# Editing a nanobody against a prevent-host-death family protein

The surface this nanobody covers lies toward the C-terminus of a prevent-host-death family protein from Actinomycetes. It runs across several helices and their neighboring loops, mixing charged side chains with aromatic and aliphatic ones.

Target sequence: MRSFLKKFRIDGVGTEVQWSELQRDPKSVAALADEGDVRVRRRDGAALLLTREDRVGSASEGAVIASRALRGLLGRVPPDALADALLEEFPWISVLPQADRREFVEDFVRAFRACAEMGRWSLLTETLHEWRTTAVIHTDPDLVRQLSEPLNDDFGPVHDPMES

Starting nanobody: EVQLVESGGGLVQPGGSLRLSCAASGRTSSLLAMGWFRQAPGQEREFVALILWNDGGTDYSDSAKGRFTISRDNAKNTVYLQMNSLKPEDTGVYFCAARRYVRGIKIYWGQGTQVTVSS

Computed backbone of the complex, before any changes:
Amino acid sequence: MRSFLKKFRIDGVGTEVQWSELQRDPKSVAALADEGDVRVRRRDGAALLLTREDRVGSASEGAVIASRALRGLLGRVPPDALADALLEEFPWISVLPQADRREFVEDFVRAFRACAEMGRWSLLTETLHEWRTTAVIHTDPDLVRQLSEPLNDDFGPVHDPMES
Amino acid sequence: EVQLVESGGGLVQPGGSLRLSCAASGRTSSLLAMGWFRQAPGQEREFVALILWNDGGTDYSDSAKGRFTISRDNAKNTVYLQMNSLKPEDTGVYFCAARRYVRGIKIYWGQGTQVTVSS
């Protein structure tokens, strides 16, 4: 089931330009940026986002305010109700064993609280992407096999991975 | 996290046999594979055998093929290494390892069990 988060994603950016278009006519591209965010595609790199500075500041402030309100609500929600709500929002979690689902809820809350404190949300989106990837891998026997093969190439002295 | 405890090491004469065990506990869901590595003094740790958790497929180093057999007991979360026709070159500390995928690959190691092959 699609979540309402997808309905409010930044990919609502309506305008794309090529890097060469920005080079040829910077005034026209700047005018587009005044109307809304502009994705600038590059041949040799990741796409860039051209946006007004005040728009970034306002979005960040709004996210901080919303996160404070949600953090207060999360403190009052029973853990089981929170887990149920997260399963409804992210139904792909259901493919995971129950122990992993509990771990997902813990990671989600931890990432949310950190993001709310910092005002930056990349940690939460990264956490969600990593867990979705975990779910996909465990439903794909070929990926399980590929990821289990082979440690043969890297048998040098091994540091204890429990000390991260 | 995952804790691994090895047992079954000891002193054995050349040509003898030993069976190593590795019991896994903790967060053992989403295991991809478990296996055995060994390290002789002054040498790098080397791969011995692995077993895939999904279908039980196995893989062995060249030195282990034909002499060692890895197996598992799903009910006990335990992996075994049956070592036959042991040679002095097999002497070393044998480490159990587990590979798990949750938000990336996680590798877990036991503390090791000593195997000594000498007369």
């Amino acid at each position: 089931m699609r979540s309402f988060l997808k309905k409010f994603r930044i990919d609502g950016v309506g305008t794309e330009v090529q890097w060469s278009e920005l080079q040829r006519d910077p005034k026209s591209v700047a005018a587009l940026a005044d109307e809304g965010d502009v994705r600038v595609r590059r041949r040799d790199g990741a796409a860039l986002l051209l946006t007004r500075e005040d728009r970034v500041g306002s979005a960040s402030e709004g996210a901080v305010i919303a996160s404070r309100a949600l953090r207060g609500l999360l403190g009052r929600v029973p853990p089981d109700a929170l887990a149920d709500a997260l399963l409804e929002e992210f139904p792909w979690i259901s493919v995971l064993p129950q122990a992993d689902r509990r771990e997902f809820v813990e990671d989600f809350v931890r990432a949310f609280r950190a993001c709310a404190e910092m005002g930056r949300w990349s940690l939460l989106t990264e956490t969600l992407h990593e867990w979705r990837t975990t779910a996909v891998i465990h439903t794909d026997p070929d990926l399980v096999r590929q990821l289990s093969e082979p440690l043969n190439d890297d048998f040098g002295p091994v540091h204890d991975p429990m000390e991260s | 996290e995952v804790q691994l405890v090895e047992s079954g090491g000891g002193l054995v004469q050349p040509g003898g046999s030993l069976r190593l065990s590795c019991a896994a506990s903790g967060r053992t869901s989403s295991l991809l594979a478990m296996g055995w590595f060994r390290q002789a003094p002054g040498q790098e740790r080397e791969f011995v055998a692995l077993i895939l958790w999904n279908d039980g497929g196995t893989d062995y180093s060249d030195s282990a093929k034909g002499r060692f057999t890895i197996s598992r007991d799903n009910a006990k979360n335990t992996v075994y290494l049956q070592m036959n026709s042991l040679k002095p070159e097999d002497t070393g500390v044998y480490f159990c390892a587990a590979r798990r995928y949750v938000r990336g690959i996680k590798i877990y190691w036991g503390q090791g069990t000593q195997v000594t092959v000498s007369s």

All structures and binding outcomes here are predictions from modeled complexes, not measurements. Numbering is sequential along each chain and follows no antibody scheme. Each candidate is compared with the parent sequence, meaning the best design up to that point. The first parent is the starting nanobody, which cannot be placed reliably on the target.

## D55N

According to the prediction, the D55N variant binds the target worse than the parent sequence. The edit turns a CDR2 carboxylate into a neutral amide of nearly the same shape. Neither version docks convincingly, so no contact explains the loss, and D55 stays.

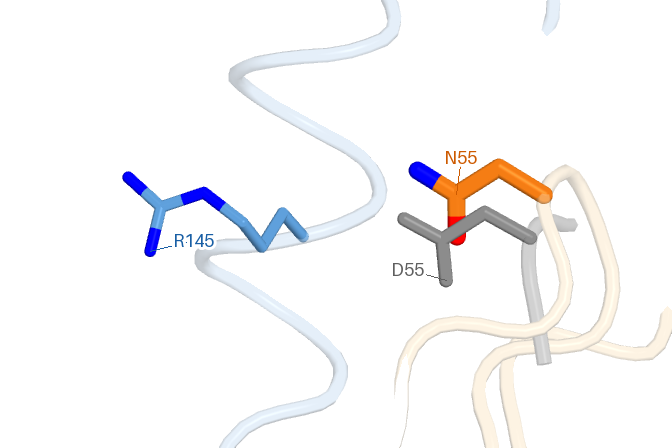
D55N near target R145, with the old side chain in gray, the new one in orange and target residues in blue. Here and below, any dashes link polar atoms that lie close in one sampled model; the description keeps to bonds found in a majority of the models.

## R99M

The complex with the binder bearing R99M is likely looser than with the parent sequence. Methionine keeps a long, flexible chain in CDR3 but gives up arginine's charge and hydrogen-bond donors. The placement remains too uncertain to say what they would have touched.

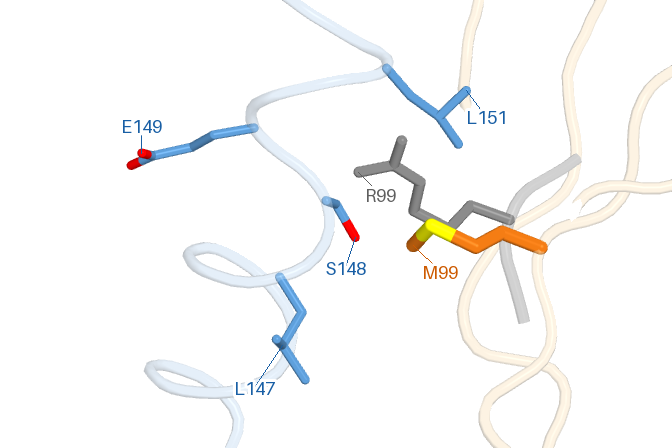
R99M with target L147, S148, E149 and L151.

## V102Y

With V102Y included, the binder is expected to underperform the parent sequence. A compact, branched CDR3 side chain becomes a large aromatic one. The ring may be hard to accommodate, though there is no dependable model to show it.

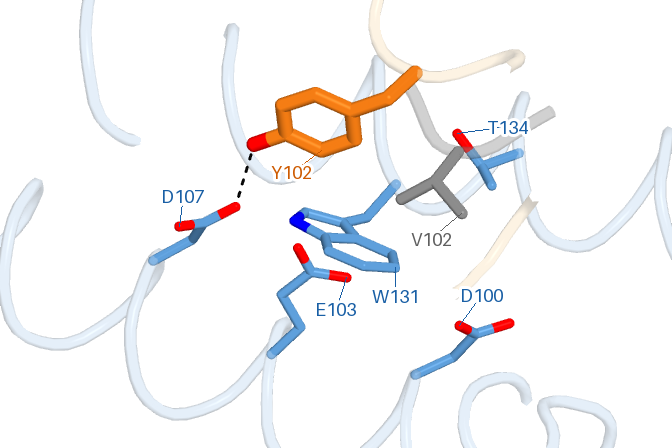
V102Y with target D100, E103, D107, W131 and T134.

## Y101G

Y101G may make the binder less potent than the parent sequence in predicted binding. Glycine removes the whole side chain and frees the CDR3 backbone. Either effect could be costly, and the unresolved binding mode cannot separate them.

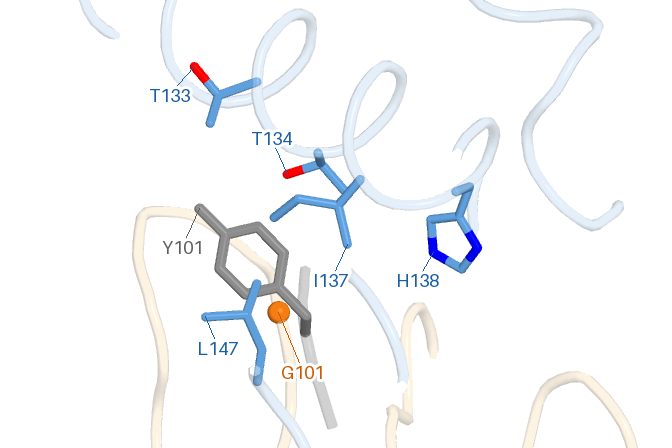
Y101G with target T133, T134, I137, H138 and L147.

## R99L

The R99L variant is predicted to bind worse than the parent sequence. Leucine is shorter than methionine and branched, but like methionine it brings no charge to this CDR3 position. Again there are no trustworthy contacts to compare.

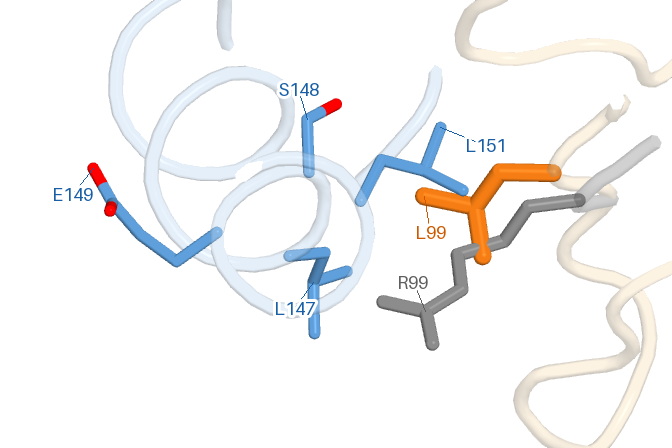
R99L with target L147, S148, E149 and L151.

## L32Y

The binder carrying L32Y likely forms a looser complex than the parent sequence does. This CDR1 edit replaces an aliphatic side chain with a longer, flat ring and a hydroxyl. The docking stays ambiguous, so a poorer fit is only a guess at the cause.

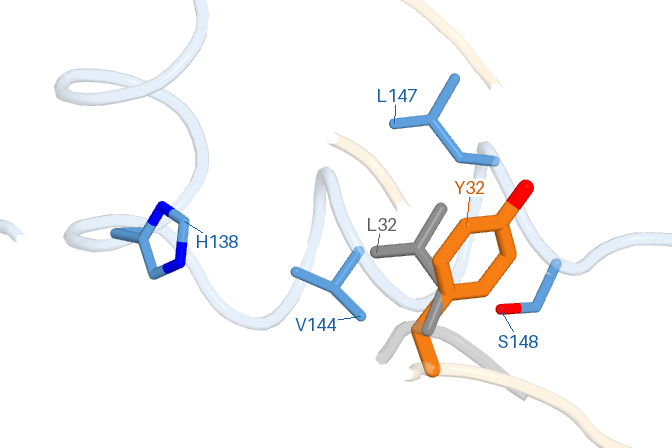
L32Y with target H138, V144, L147 and S148.

## S30N

As long as it carries S30N, the binder is expected to trail the parent sequence. Asparagine keeps this CDR1 position polar while adding bulk. It brings no settled binding mode, and contacts offer no explanation.

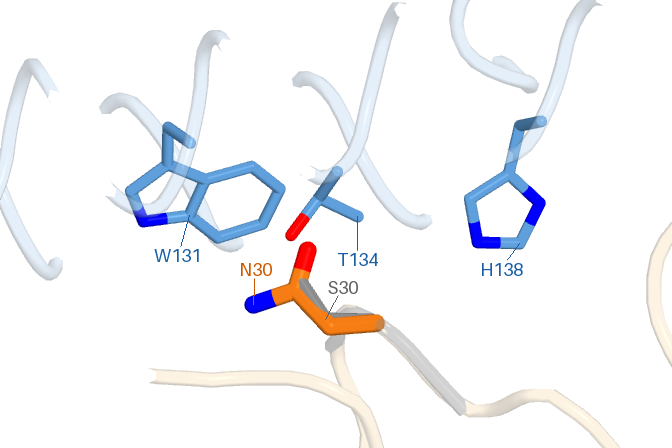
S30N with target W131, T134 and H138, the old binder overlaid on the new pose.

## R99I

R99I may weaken predicted binding relative to the parent sequence. Isoleucine now joins methionine and leucine in falling short of arginine here. Their shapes differ, so I suspect the common cost is the loss of the charged, hydrogen-bonding tip, although none of these variants has a reliable placement.

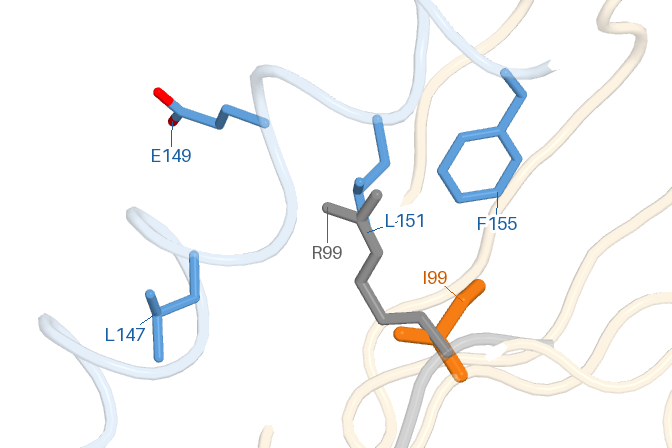
R99I with target L147, E149, L151 and F155.

## Y101H

According to the prediction, Y101H binds worse than the parent sequence. Histidine keeps a ring in CDR3, but a smaller and more polar one. Taken with the glycine result, this suggests that tyrosine's broad surface matters, an inference without firm contacts behind it.

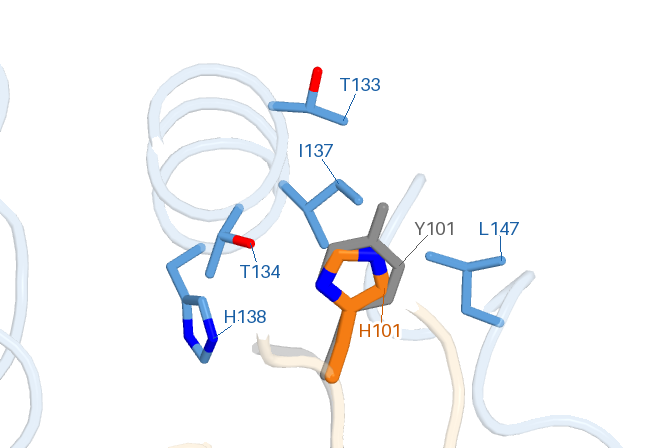
Y101H with target T133, T134, I137, H138 and L147.

## L52F

The complex bearing L52F is likely about as tight as that of the parent sequence. Phenylalanine keeps this CDR2 position hydrophobic and enlarges it, yet the binder still finds no well-defined seat. The edit is not kept, and the starting nanobody remains the parent.

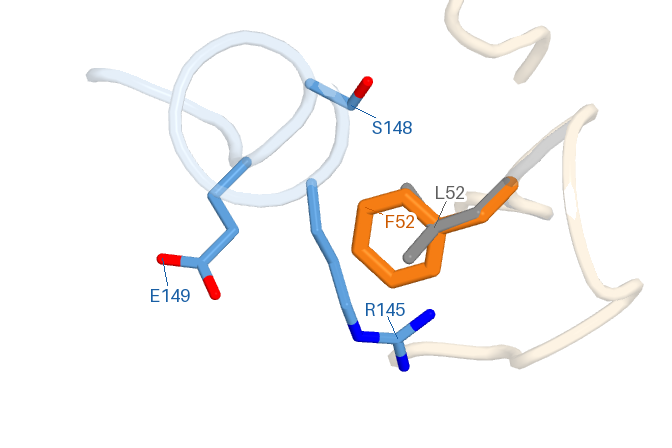
L52F with target R145, S148 and E149.

## L52I

With L52I included, the binder is predicted to outbind the parent sequence. Where leucine gave no credible placement, the isoleucine variant settles on the target with I52 resting against target R145.

The long stem of an arginine can serve as a nonpolar surface. Isoleucine is the same size as leucine but branches closer to the backbone, and the larger phenylalanine did not help, so shape seems to matter more than bulk. L52I is carried forward.

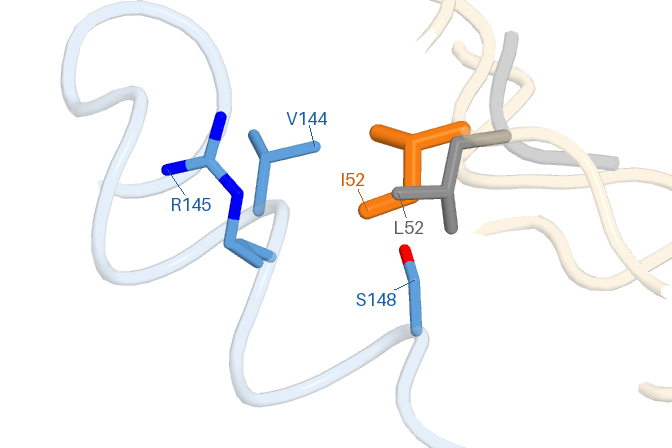
L52I with target V144, R145 and S148.

## S30L

S30L may make the binder far more potent than the parent sequence, judging by predicted binding. In CDR1, the serine hydrogen-bonds to target D100 and leans on target H138. Leucine gives up that hydrogen bond but lies against target L96, P97, D100 and H138, and gains a backbone hydrogen bond with H138. Elsewhere, binder A33 loses touch with target S148.

The likely benefit is burial of nonpolar surface, since leucine reaches a leucine and proline that serine does not. That also fits the poor showing of polar asparagine, though it was tried on the starting sequence. The parent now carries S30L/L52I.

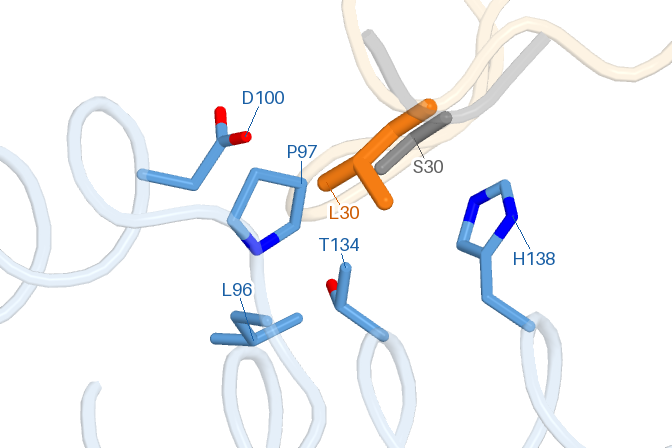
S30L with target L96, P97, D100, T134 and H138.

## S29N

The S29N variant is predicted to bind worse than the parent sequence. Both side chains hydrogen-bond from CDR1 to target D100, so the local contact looks unchanged. Farther away, binder F37 and R99 both leave target L151, with F37 meeting target F155 and R99 forming a salt bridge to target D154.

These exchanges do not clearly account for the loss, and they show that a new salt bridge is no guarantee of improvement. S29 stays.

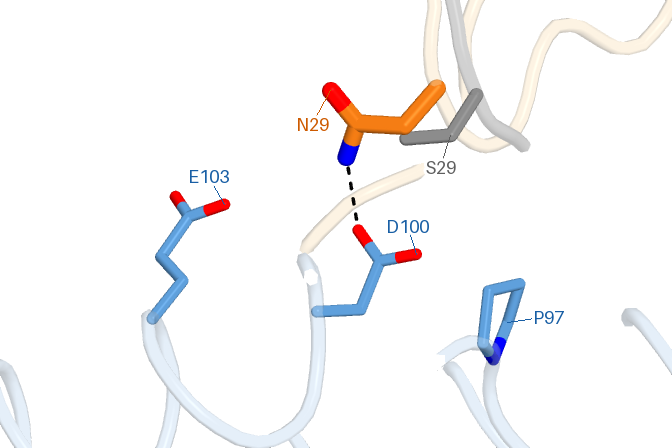
S29N with target P97, D100 and E103.

## R103T

The complex formed with R103T is likely far looser than with the parent sequence. From CDR3, the arginine makes salt bridges to target D107 and E130, hydrogen-bonds to target T127, and lies along T127, E130 and W131. Threonine still touches E130 and W131 and keeps the backbone hydrogen bond with target T134, but loses the salt bridges and all contact with T127.

This acidic patch appears to need arginine's reach and positive charge, and a short neutral side chain supplies neither. R103 is retained.

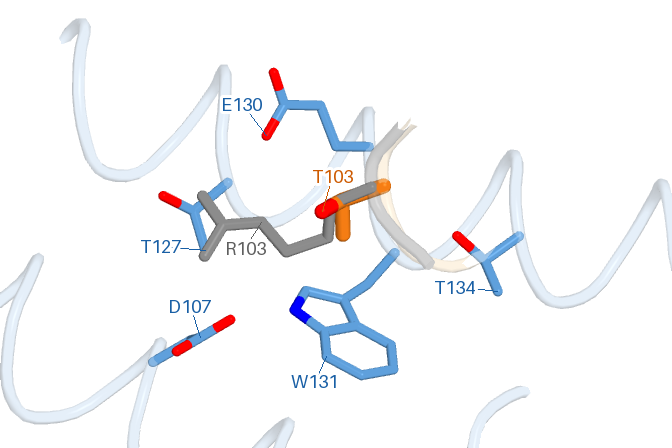
R103T with target D107, T127, E130, W131 and T134.

## L50Q

As long as L50Q is included, the binder is expected to outbind the parent sequence. The CDR2 leucine only grazes target S148, L151 and N152. Glutamine hydrogen-bonds to the backbone of S148 and rests against target P150, while binder F37 and R99 lose contact with target L151.

A loop can leave backbone groups free to pair, and glutamine has the length and the amide to do so. That specific interaction plausibly outweighs leucine's glancing contacts. The parent becomes S30L/L50Q/L52I.

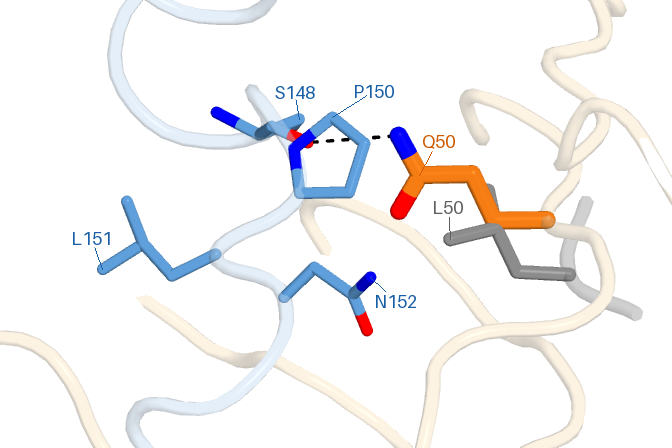
L50Q with target S148, P150, L151 and N152.

## R27K

R27K may leave the binder about as potent as the parent sequence in predicted binding. Lysine preserves the salt bridge from CDR1 to target E103, and binder I107 picks up contact with target F155 to no evident benefit. Either basic side chain seems to serve here, and R27 stays.

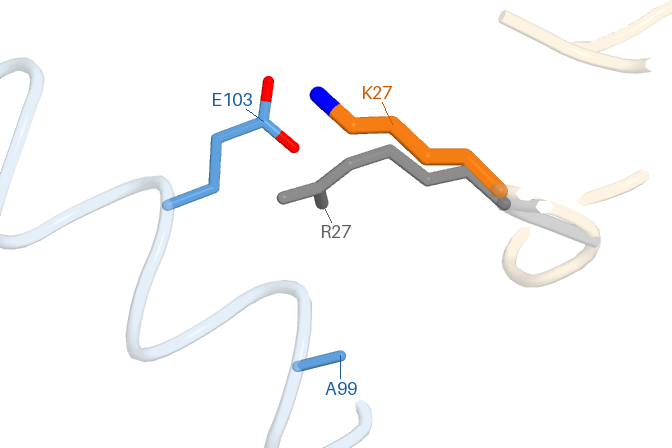
R27K with target A99 and E103.

## R99K

According to the prediction, R99K binds much as the parent sequence does. Both side chains hydrogen-bond from CDR3 to the backbone of target L147. Meanwhile, binder L32 loses contact with target H138 and gains a backbone hydrogen bond with target S148.

Lysine can donate a hydrogen bond from the end of a long chain, which methionine, leucine and isoleucine cannot. That may explain their poorer results, though they were tried on the starting sequence and also lack the charge. The parent keeps R99.

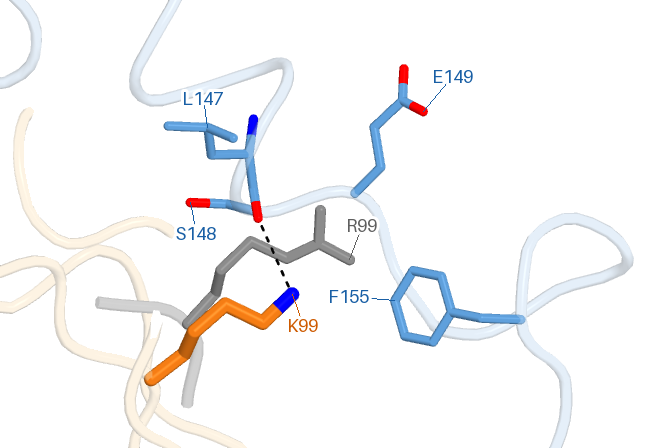
R99K with target L147, S148, E149 and F155.

## K106F

The complex with the binder bearing K106F is likely far looser than with the parent sequence. This CDR3 lysine has no persistent contact with the target, yet with phenylalanine in its place the binder can no longer be positioned reliably.

No direct contact explains this. An aromatic ring might alter how CDR3 folds, or the lost charge might matter beside an acidic surface. The edit is dropped.

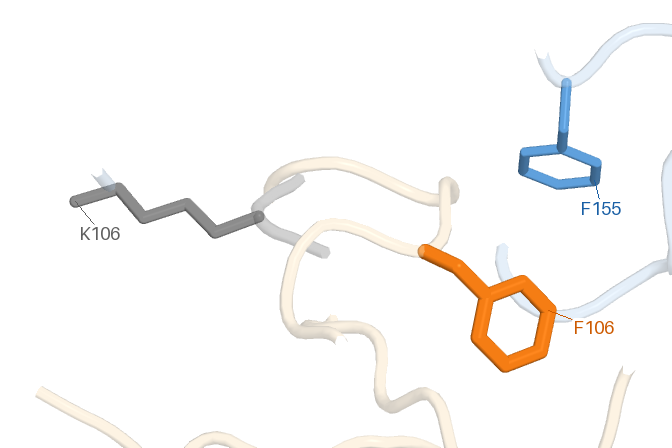
K106F with target F155, the variant overlaid on the earlier design's pose.

## The resulting design

The best design overall is S30L/L50Q/L52I. It is predicted to bind far better than the starting nanobody, and its interface is modeled with confidence.

Final sequence: EVQLVESGGGLVQPGGSLRLSCAASGRTSLLLAMGWFRQAPGQEREFVAQIIWNDGGTDYSDSAKGRFTISRDNAKNTVYLQMNSLKPEDTGVYFCAARRYVRGIKIYWGQGTQVTVSS

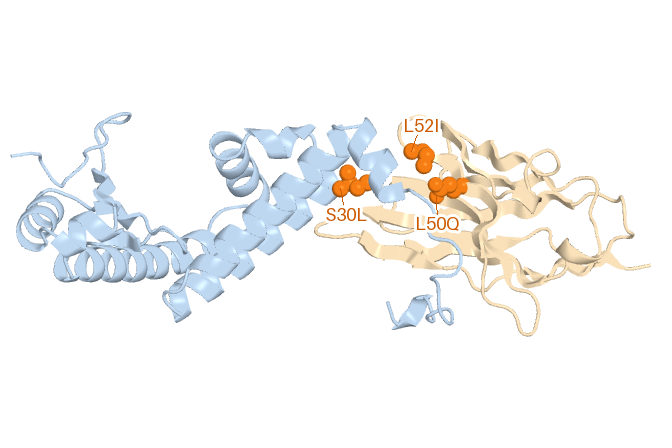
The whole final complex, with the target in pale blue, the binder in pale orange and the side chains that differ from the start as orange spheres.

## What this target wants from a binder

The predictions favor positive charge facing the acidic helices. Binder R103 pairs with target D107 and E130, and replacing it with threonine is very costly. Binder R27 pairs with target E103, where lysine does about as well. Binder R100 meets target D100 and, with the charges reversed, binder D59 meets target R145, though neither pair was tested by an edit.

They also favor well-fitted nonpolar side chains. Leucine at binder position 30 covers target L96, P97 and H138 and gives the largest predicted gain. Binder Y101 spans target T133, T134, I137 and L147, binder V102 sits on target W131, and binder L32 meets target H138, V144 and L147. Isoleucine is preferred at binder position 52, although its contact with R145 is not a feature of the final model.

Along the target's backbone, the models favor long hydrogen-bonding side chains: glutamine at binder position 50 for S148, and arginine or lysine at 99 for L147. The binder's framework extends the interface, with F47, F37 and W109 against target P150, F155 and V158, respectively.

The predictions argue against asparagine at binder positions 29, 30 and 55. On the poorly placed starting sequence, they also disfavor hydrophobic replacements at 99, smaller residues at 101, and tyrosine at 32 or 102. Finally, they favor keeping binder K106 over phenylalanine, even though that lysine makes no lasting contact with the target.